Q: What chemical problem does this site pose?

A: The target, an ArnR1-like winged helix-turn-helix domain-containing protein from Nitrososphaera viennensis, presents acidic, basic and nonpolar side chains close together. A nanobody has to cover the greasy parts without stranding charges away from water. Every structure and outcome here is computed, and none is a laboratory measurement.

Q: The sequences follow, each numbered sequentially, without an antibody numbering scheme.

Target: MFHSSDAMSSPETRIGYLARVMKVLIENDGITVTNLAMLSRTNHKRCNVLLARLEQRGFVKIRTKGKRRYVILTERGTTFARRVVEVSQLQFWLCA

Starting nanobody: QVQLVESGGGLVQAGGTLKLSCAASGSISGFHRMAWYRQAPGKQRELVASIFLSGATIYADSVKGRFTISKDNAENTLYLRMNSLKPEDTAVYYCKAIRDAGDLFYAYWGQGTQVTVSS

In silico complex, binder last:
């Protein structure tokens, strides 16, 4: 009723989504949450859920300046992000 | 408030080497990240390399194995050593630094230095 978890819980959809967000973060130093969501082709709600999980694990820092929220990859988060993107590319090659 | 000034650009033949410097007017020892970006005429500015406070580095695929980013905290200077230069490396190169001071976040940009690689 509030949301169907079937489409949101797809393993392929989760991995692809994570990789899109990680790639944007690697390439865009200090991006706003709005621009991150736009370039990752997602919405604010879904993006904020992921960001909260990443922040809790020390992969990103979220900084507020005025009305804007900015996302900074930590060193740990950068290592993680590179691995995710690499795994996503390998999965593509295996399944093509 | 920190000023960043790039130097070391110039004209070089393909296959050549340049070393860019980015001198900071203050301490760089606390910067979360420093980086080199470049912008060729008519193109968007792109990341070339980043270095974190710890010394960990990231490189764009197009420059891996040819470029080396480094910093010297004692001299408050960021470097980019560029080997095996190609005409497609021709661009204005910019220094960027991010300071993350808890609730405050600052981004600083230099004015750029021109690198021209002739065939």

How do they meet?

A: The nanobody's R33, K96 and I98 converge on the target's loop residue D29. CDR2 lies against the target helix carrying E75 and T78, while CDR3 residues D100 and F105 reach the target's strands. This design is the current lead.

Q: What happens with R to Y at position 33 and A to V at position 56?

A: The candidate ranks lower. In CDR1, R33 forms a salt bridge with target D29, and in CDR2, A56 rests against target E75. The mutant has no reliable pose, so crowding by the rigid ring or the branched valine is only a possibility.

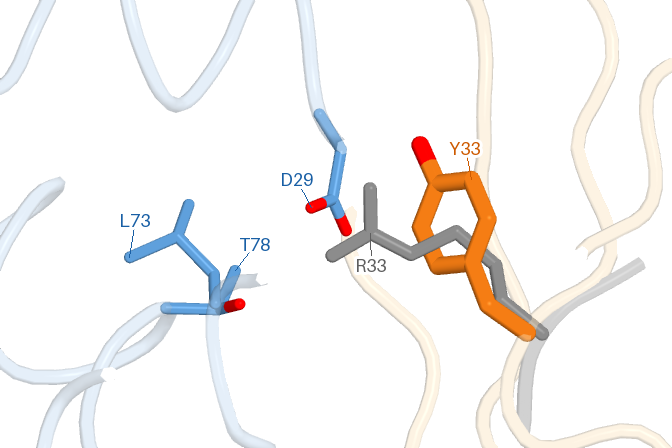
R to Y at position 33 near target D29, L73 and T78, with the old side chain gray, the new one orange and target residues blue. These views use one predicted model apiece and draw its polar contacts as dashes; the text follows the consensus of the predictions, so the two can differ.

Q: And R to S at position 33, with S to G at position 54?

A: That is a large predicted gain, and both mutations enter the current lead. S33 replaces the salt bridge with a hydrogen bond to target D29, and G54 bonds to target E75 through its backbone. The nanobody's H32 now bonds to target D29 too, framework Y37 reaches the backbone of target E27, and I58 meets target I26. Smaller side chains may let the surfaces settle closer.

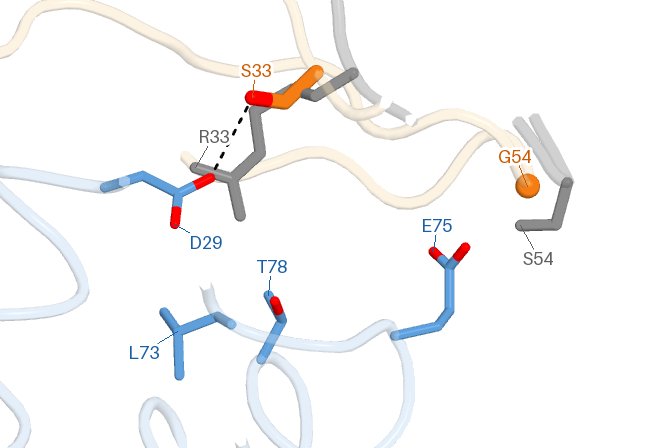
R to S at position 33 and S to G at position 54, with target D29, L73, E75 and T78.

Q: In CDR3, what about D to N at position 100 and Y to P at position 106?

A: Predicted affinity decreases sharply. D100 pairs with target K61 and R63, whereas neutral N100 holds no lasting contact. Y106 only grazes target K65, but proline may distort the loop, and the neighboring F105 loses its backbone bond to that lysine. Either mutation could be responsible.

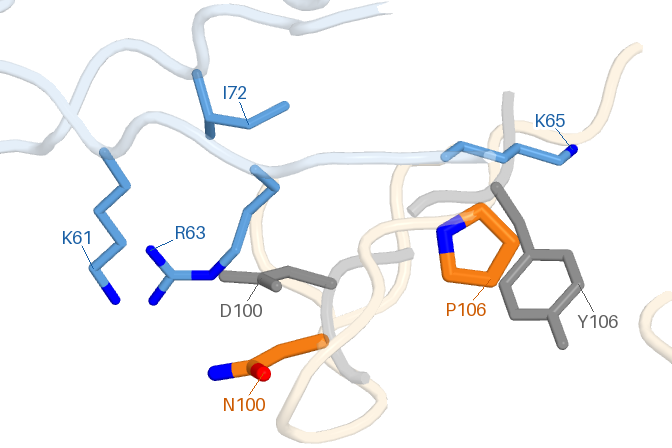
D to N at position 100 and Y to P at position 106, with target K61, R63, K65 and I72.

Q: How do F to L at position 52 and Y to G at position 106 fare?

A: They rank higher, and the current lead takes both. F52 lies against target D29 and T78, while L52 lies against target E75. Position 106 still only brushes target K65, and the nanobody's D100 adds packing against target R63. Glycine may help CDR3 relax, but the mutations' shares are unresolved.

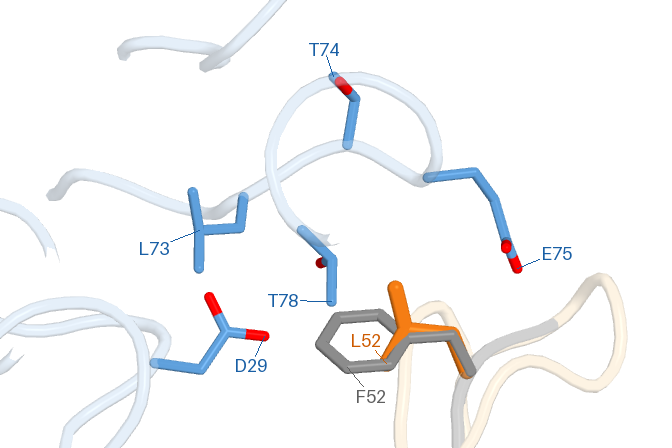
F to L at position 52, with target D29, E75 and T78.

Q: What comes of L to N at position 52 and K to D at position 96?

A: A large predicted loss, with no dependable pose. In the current lead, L52 leans on target E75, and K96 in CDR3 donates a hydrogen bond to the backbone of target D29. Aspartate cannot donate that bond and probably faces charge repulsion, while asparagine offers less nonpolar surface.

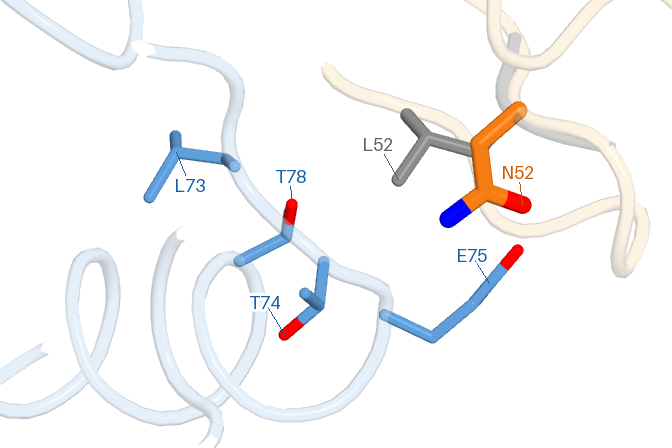
L to N at position 52, overlaid on the earlier pose, with target T74, E75 and T78.

Q: Take A to L at position 56 with A to V at position 107.

A: Predicted affinity increases, and both are carried forward. A56 hardly reaches target E75, but L56 rests on target T78. In CDR3, A107 has no steady partner, whereas V107 covers target G30. Added nonpolar contact plausibly outweighs the loss of the bond from the nanobody's S33 to target D29.

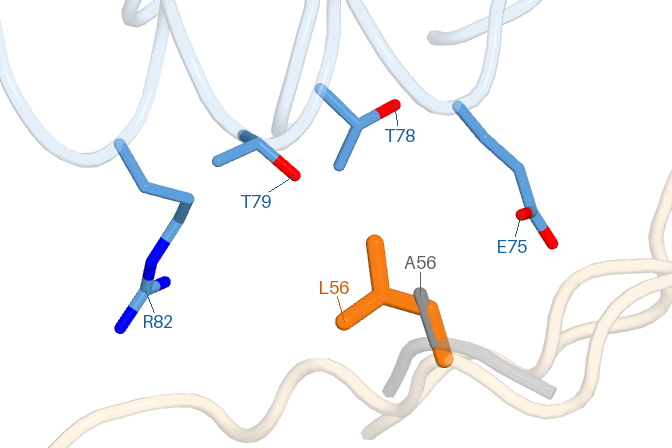
A to L at position 56, with target E75, T78, T79 and R82.

Q: What of F to L at position 31 and D to T at position 103?

A: This candidate ranks far lower. Neither position, in CDR1 and CDR3 respectively, holds a target contact before or after. Elsewhere, the nanobody's L52 shifts from target E75 toward I26 and D29, and its I58 leaves target T78. Altered loop shape is conceivable, but the contacts do not reveal the cause.

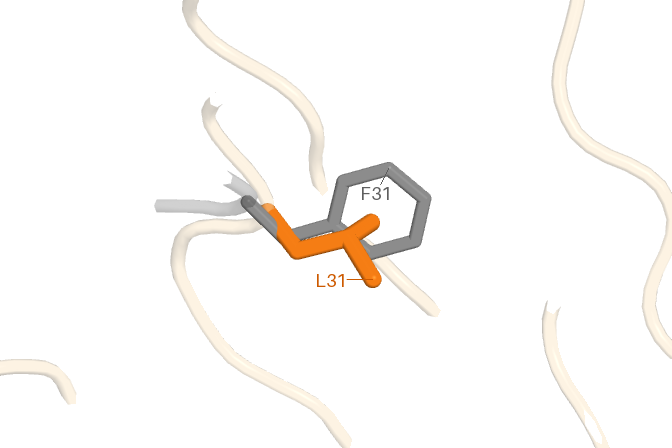
F to L at position 31, with no target residue near enough to draw.

Q: And I to V at position 58, with L to N at position 104?

A: The pair gives a predicted loss. I58 in CDR2 spans target I26 and T78, while the shorter valine reaches only I26. Position 104 stays clear of the target either way. Reduced reach is a reasonable explanation, though asparagine could affect CDR3 indirectly.

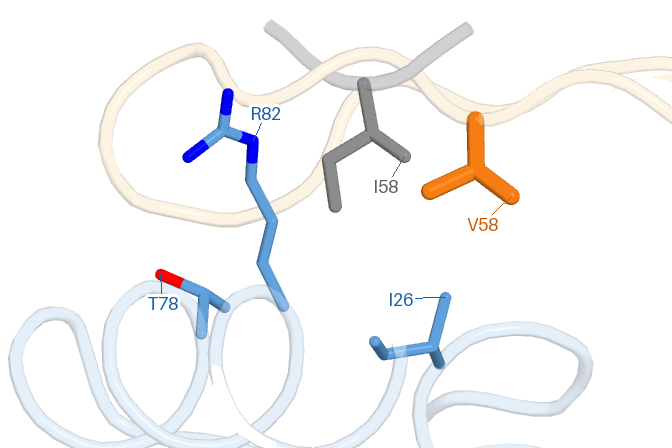
I to V at position 58, with target I26, T78 and R82.

Q: How does K to L at position 96 do with I to H at position 98?

A: Predicted affinity falls steeply, and no convincing pose emerges. Leucine cannot supply K96's hydrogen bond to the backbone of target D29. I98 in CDR3 fits against target D29 and I72, where a flat, polar histidine may sit poorly.

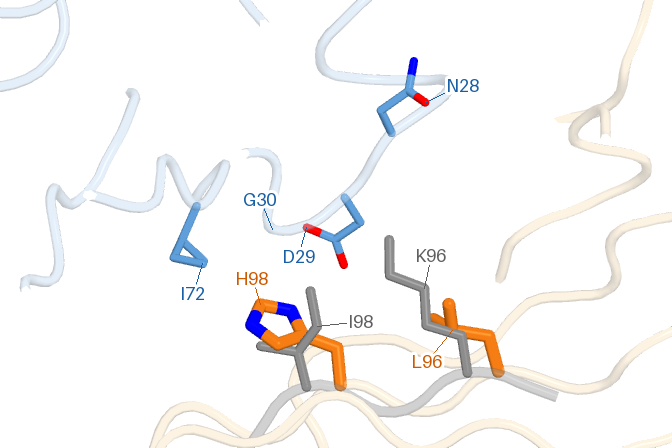
K to L at position 96 and I to H at position 98, with target N28, D29, G30 and I72.

Q: What about L to V at position 56 and F to M at position 105?

A: The result ranks below the current lead. Position 56 trades target T78 for E75. F105 spreads over target R63, K65, Y70 and I72, while methionine keeps the backbone bond to K65 but packs against only R63 and Y70. A ring seems to cover these strands better, although valine may share the blame.

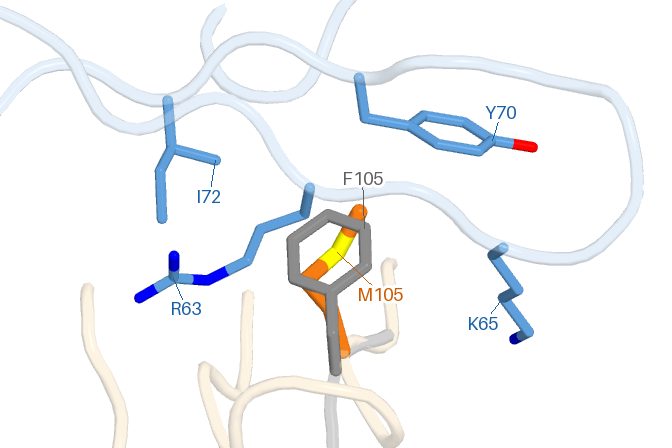
F to M at position 105, with target R63, K65, Y70 and I72.

Q: Suppose L to V at position 56 comes with I to K at position 98?

A: Then the predicted loss is large, and the pose is uncertain. The mutations replace L56, on target T78, and I98, on target D29 and I72. Since V56 keeps a pose in the previous candidate, lysine is the stronger suspect. Despite the nearby acid, it would put charge against nonpolar target I72 and close to the nanobody's own K96.

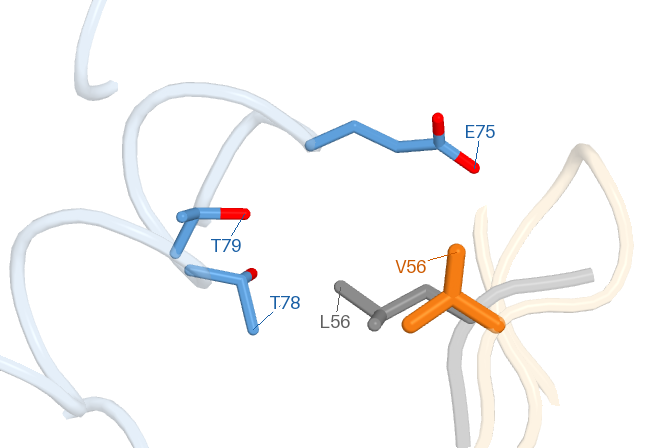
L to V at position 56, overlaid on the earlier pose, with target E75, T78 and T79.

Q: What follows from G to D at position 102 and V to I at position 107?

A: Predicted affinity is essentially unchanged, so the current lead stays. Position 102 in CDR3 has no steady target contact in either form. I107 keeps valine's contact with target G30 and adds Y70, so an extra contact need not bring a gain.

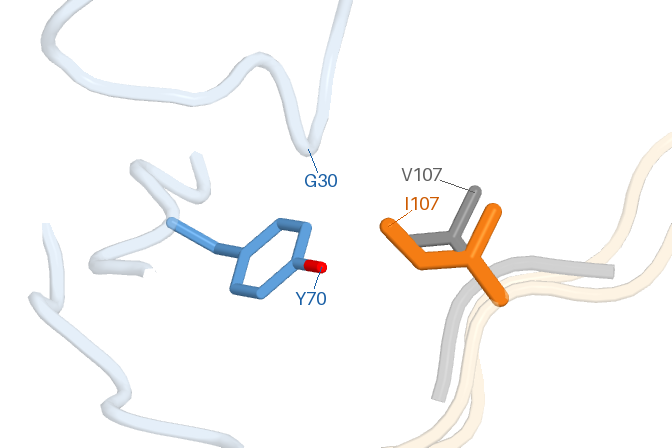
V to I at position 107, with target G30 and Y70.

Q: And F to L at position 31 with L to F at position 52?

A: The candidate ranks about level and is not adopted. Position 31 remains off the target. Both residues at 52 cover target E75 and T78, though the nanobody's I58 loses target I26. Position 52 apparently accepts either, and the earlier loss involving L31 may owe more to T103.

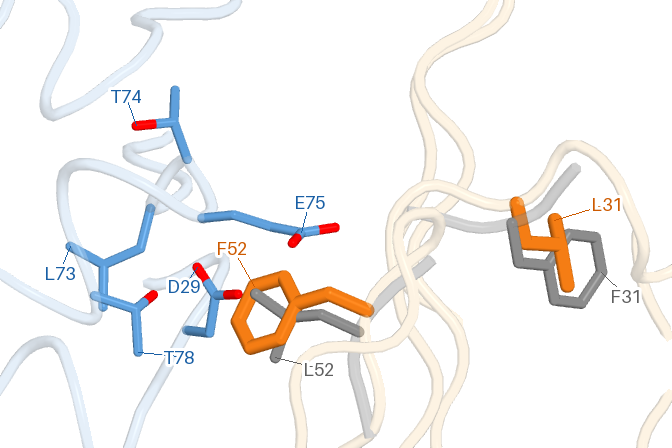
F to L at position 31 and L to F at position 52, with target D29, E75 and T78.

Q: How about I to L at position 98 and D to E at position 100?

A: Predicted affinity decreases. L98 keeps target D29 and I72 and adds G30, while E100 preserves the salt bridges to target K61 and R63. However, the nanobody's H32 loses its bond to target D29, and its I58 leaves target T78. Changed branching and length may nudge the whole nanobody out of register.

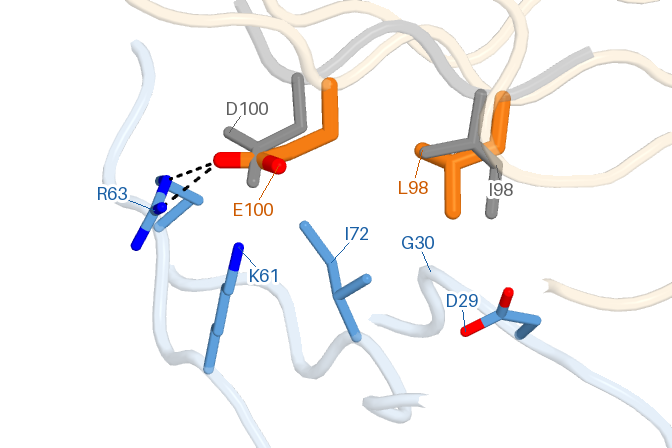
I to L at position 98 and D to E at position 100, with target D29, G30, K61, R63 and I72.

Q: What do G to Y at position 55 and I to Y at position 98 do?

A: They rank much lower, without a trustworthy pose. G55 in CDR2 only skims target E75, and I98 sits against target D29 and I72. Tyrosine may be too bulky at 98, or may strain a turn that relies on glycine at 55.

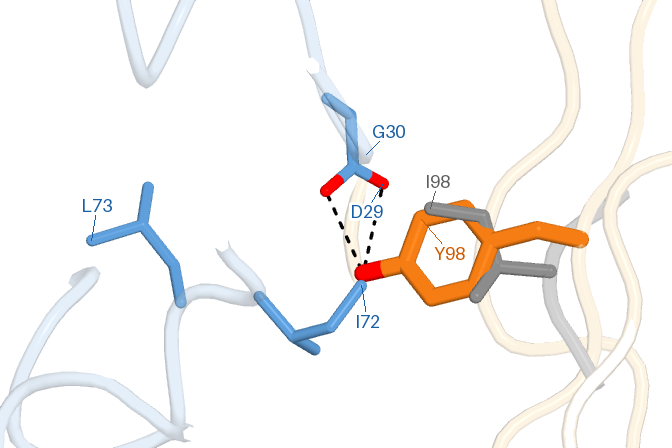
I to Y at position 98, with target D29, G30, I72 and L73.

Q: Consider I to V at position 58 with K to S at position 96.

A: This brings a heavy predicted loss and no settled pose. V58 alongside N104 still docks, touching target I26 without T78, so suspicion falls on serine. It is uncharged and probably too short to replace K96's bond to the backbone of target D29.

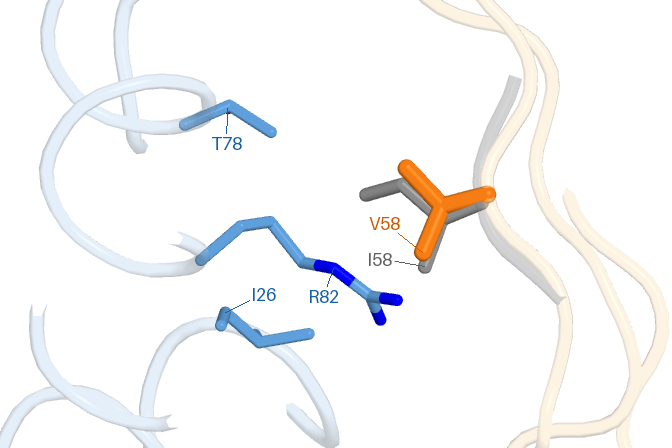
I to V at position 58, overlaid on the earlier pose, with target I26, T78 and R82.

Q: And I to V at position 98 with F to W at position 105?

A: Predicted affinity drops markedly. V98 still touches target D29 and I72. W105 gains target T64 but lacks phenylalanine's contact with I72 and its backbone bond to K65, and the nanobody's I58 leaves target T78. The larger ring may displace CDR3, or valine may fill its space less well.

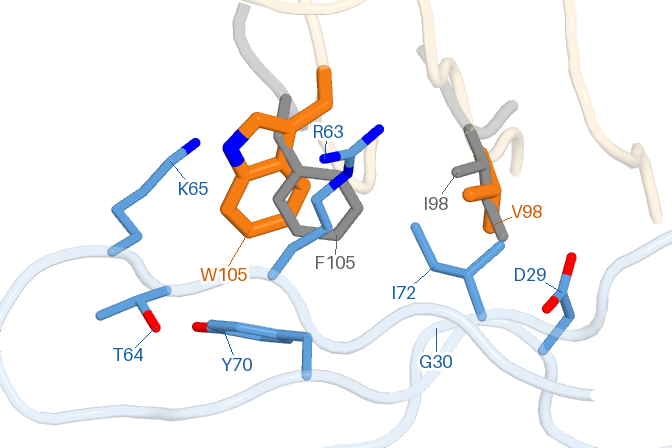
I to V at position 98 and F to W at position 105, with target D29, R63, T64, K65, Y70 and I72.

Q: Which design ranks highest overall?

A: The one carrying S33, L52, G54, L56, G106 and V107. It ranks far above the start, with a confidently predicted interface.

Its sequence is: QVQLVESGGGLVQAGGTLKLSCAASGSISGFHSMAWYRQAPGKQRELVASILLGGLTIYADSVKGRFTISKDNAENTLYLRMNSLKPEDTAVYYCKAIRDAGDLFGVYWGQGTQVTVSS

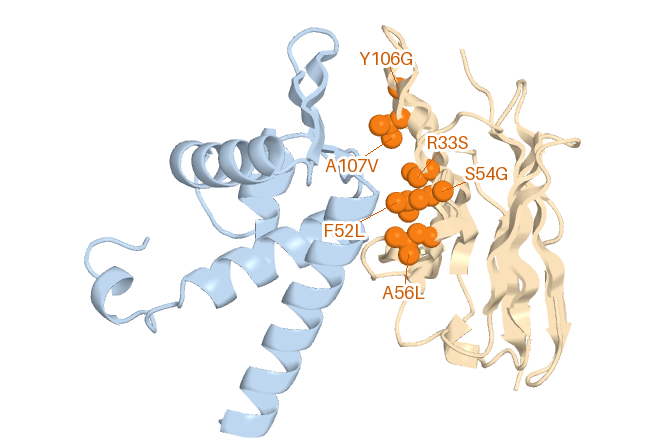
The whole final complex, with the target pale blue, the nanobody pale orange and side chains that differ from the start as orange spheres.

Q: What does this target want from a binder?

A: Around target D29, the predictions favor hydrogen bonds from the nanobody's H32 and K96, with isoleucine at 98 bridging to target I72. On the strands, they favor aspartate at 100 facing target K61 and R63, and phenylalanine at 105 across target R63, K65, Y70 and I72.

Along the helix bearing target E75 and T78, they favor leucine or phenylalanine at 52, leucine at 56, and isoleucine at 58, which also reaches target I26. Small residues at 33 and 54 appear to make room, framework Y37 and L47 meet target E27, and valine or isoleucine at 107 covers target G30.

They disfavor replacing K96, putting charge or a ring at 98, neutralizing D100, resizing F105 and shortening L56 or I58. Because the mutations come in pairs, each of these preferences remains an inference.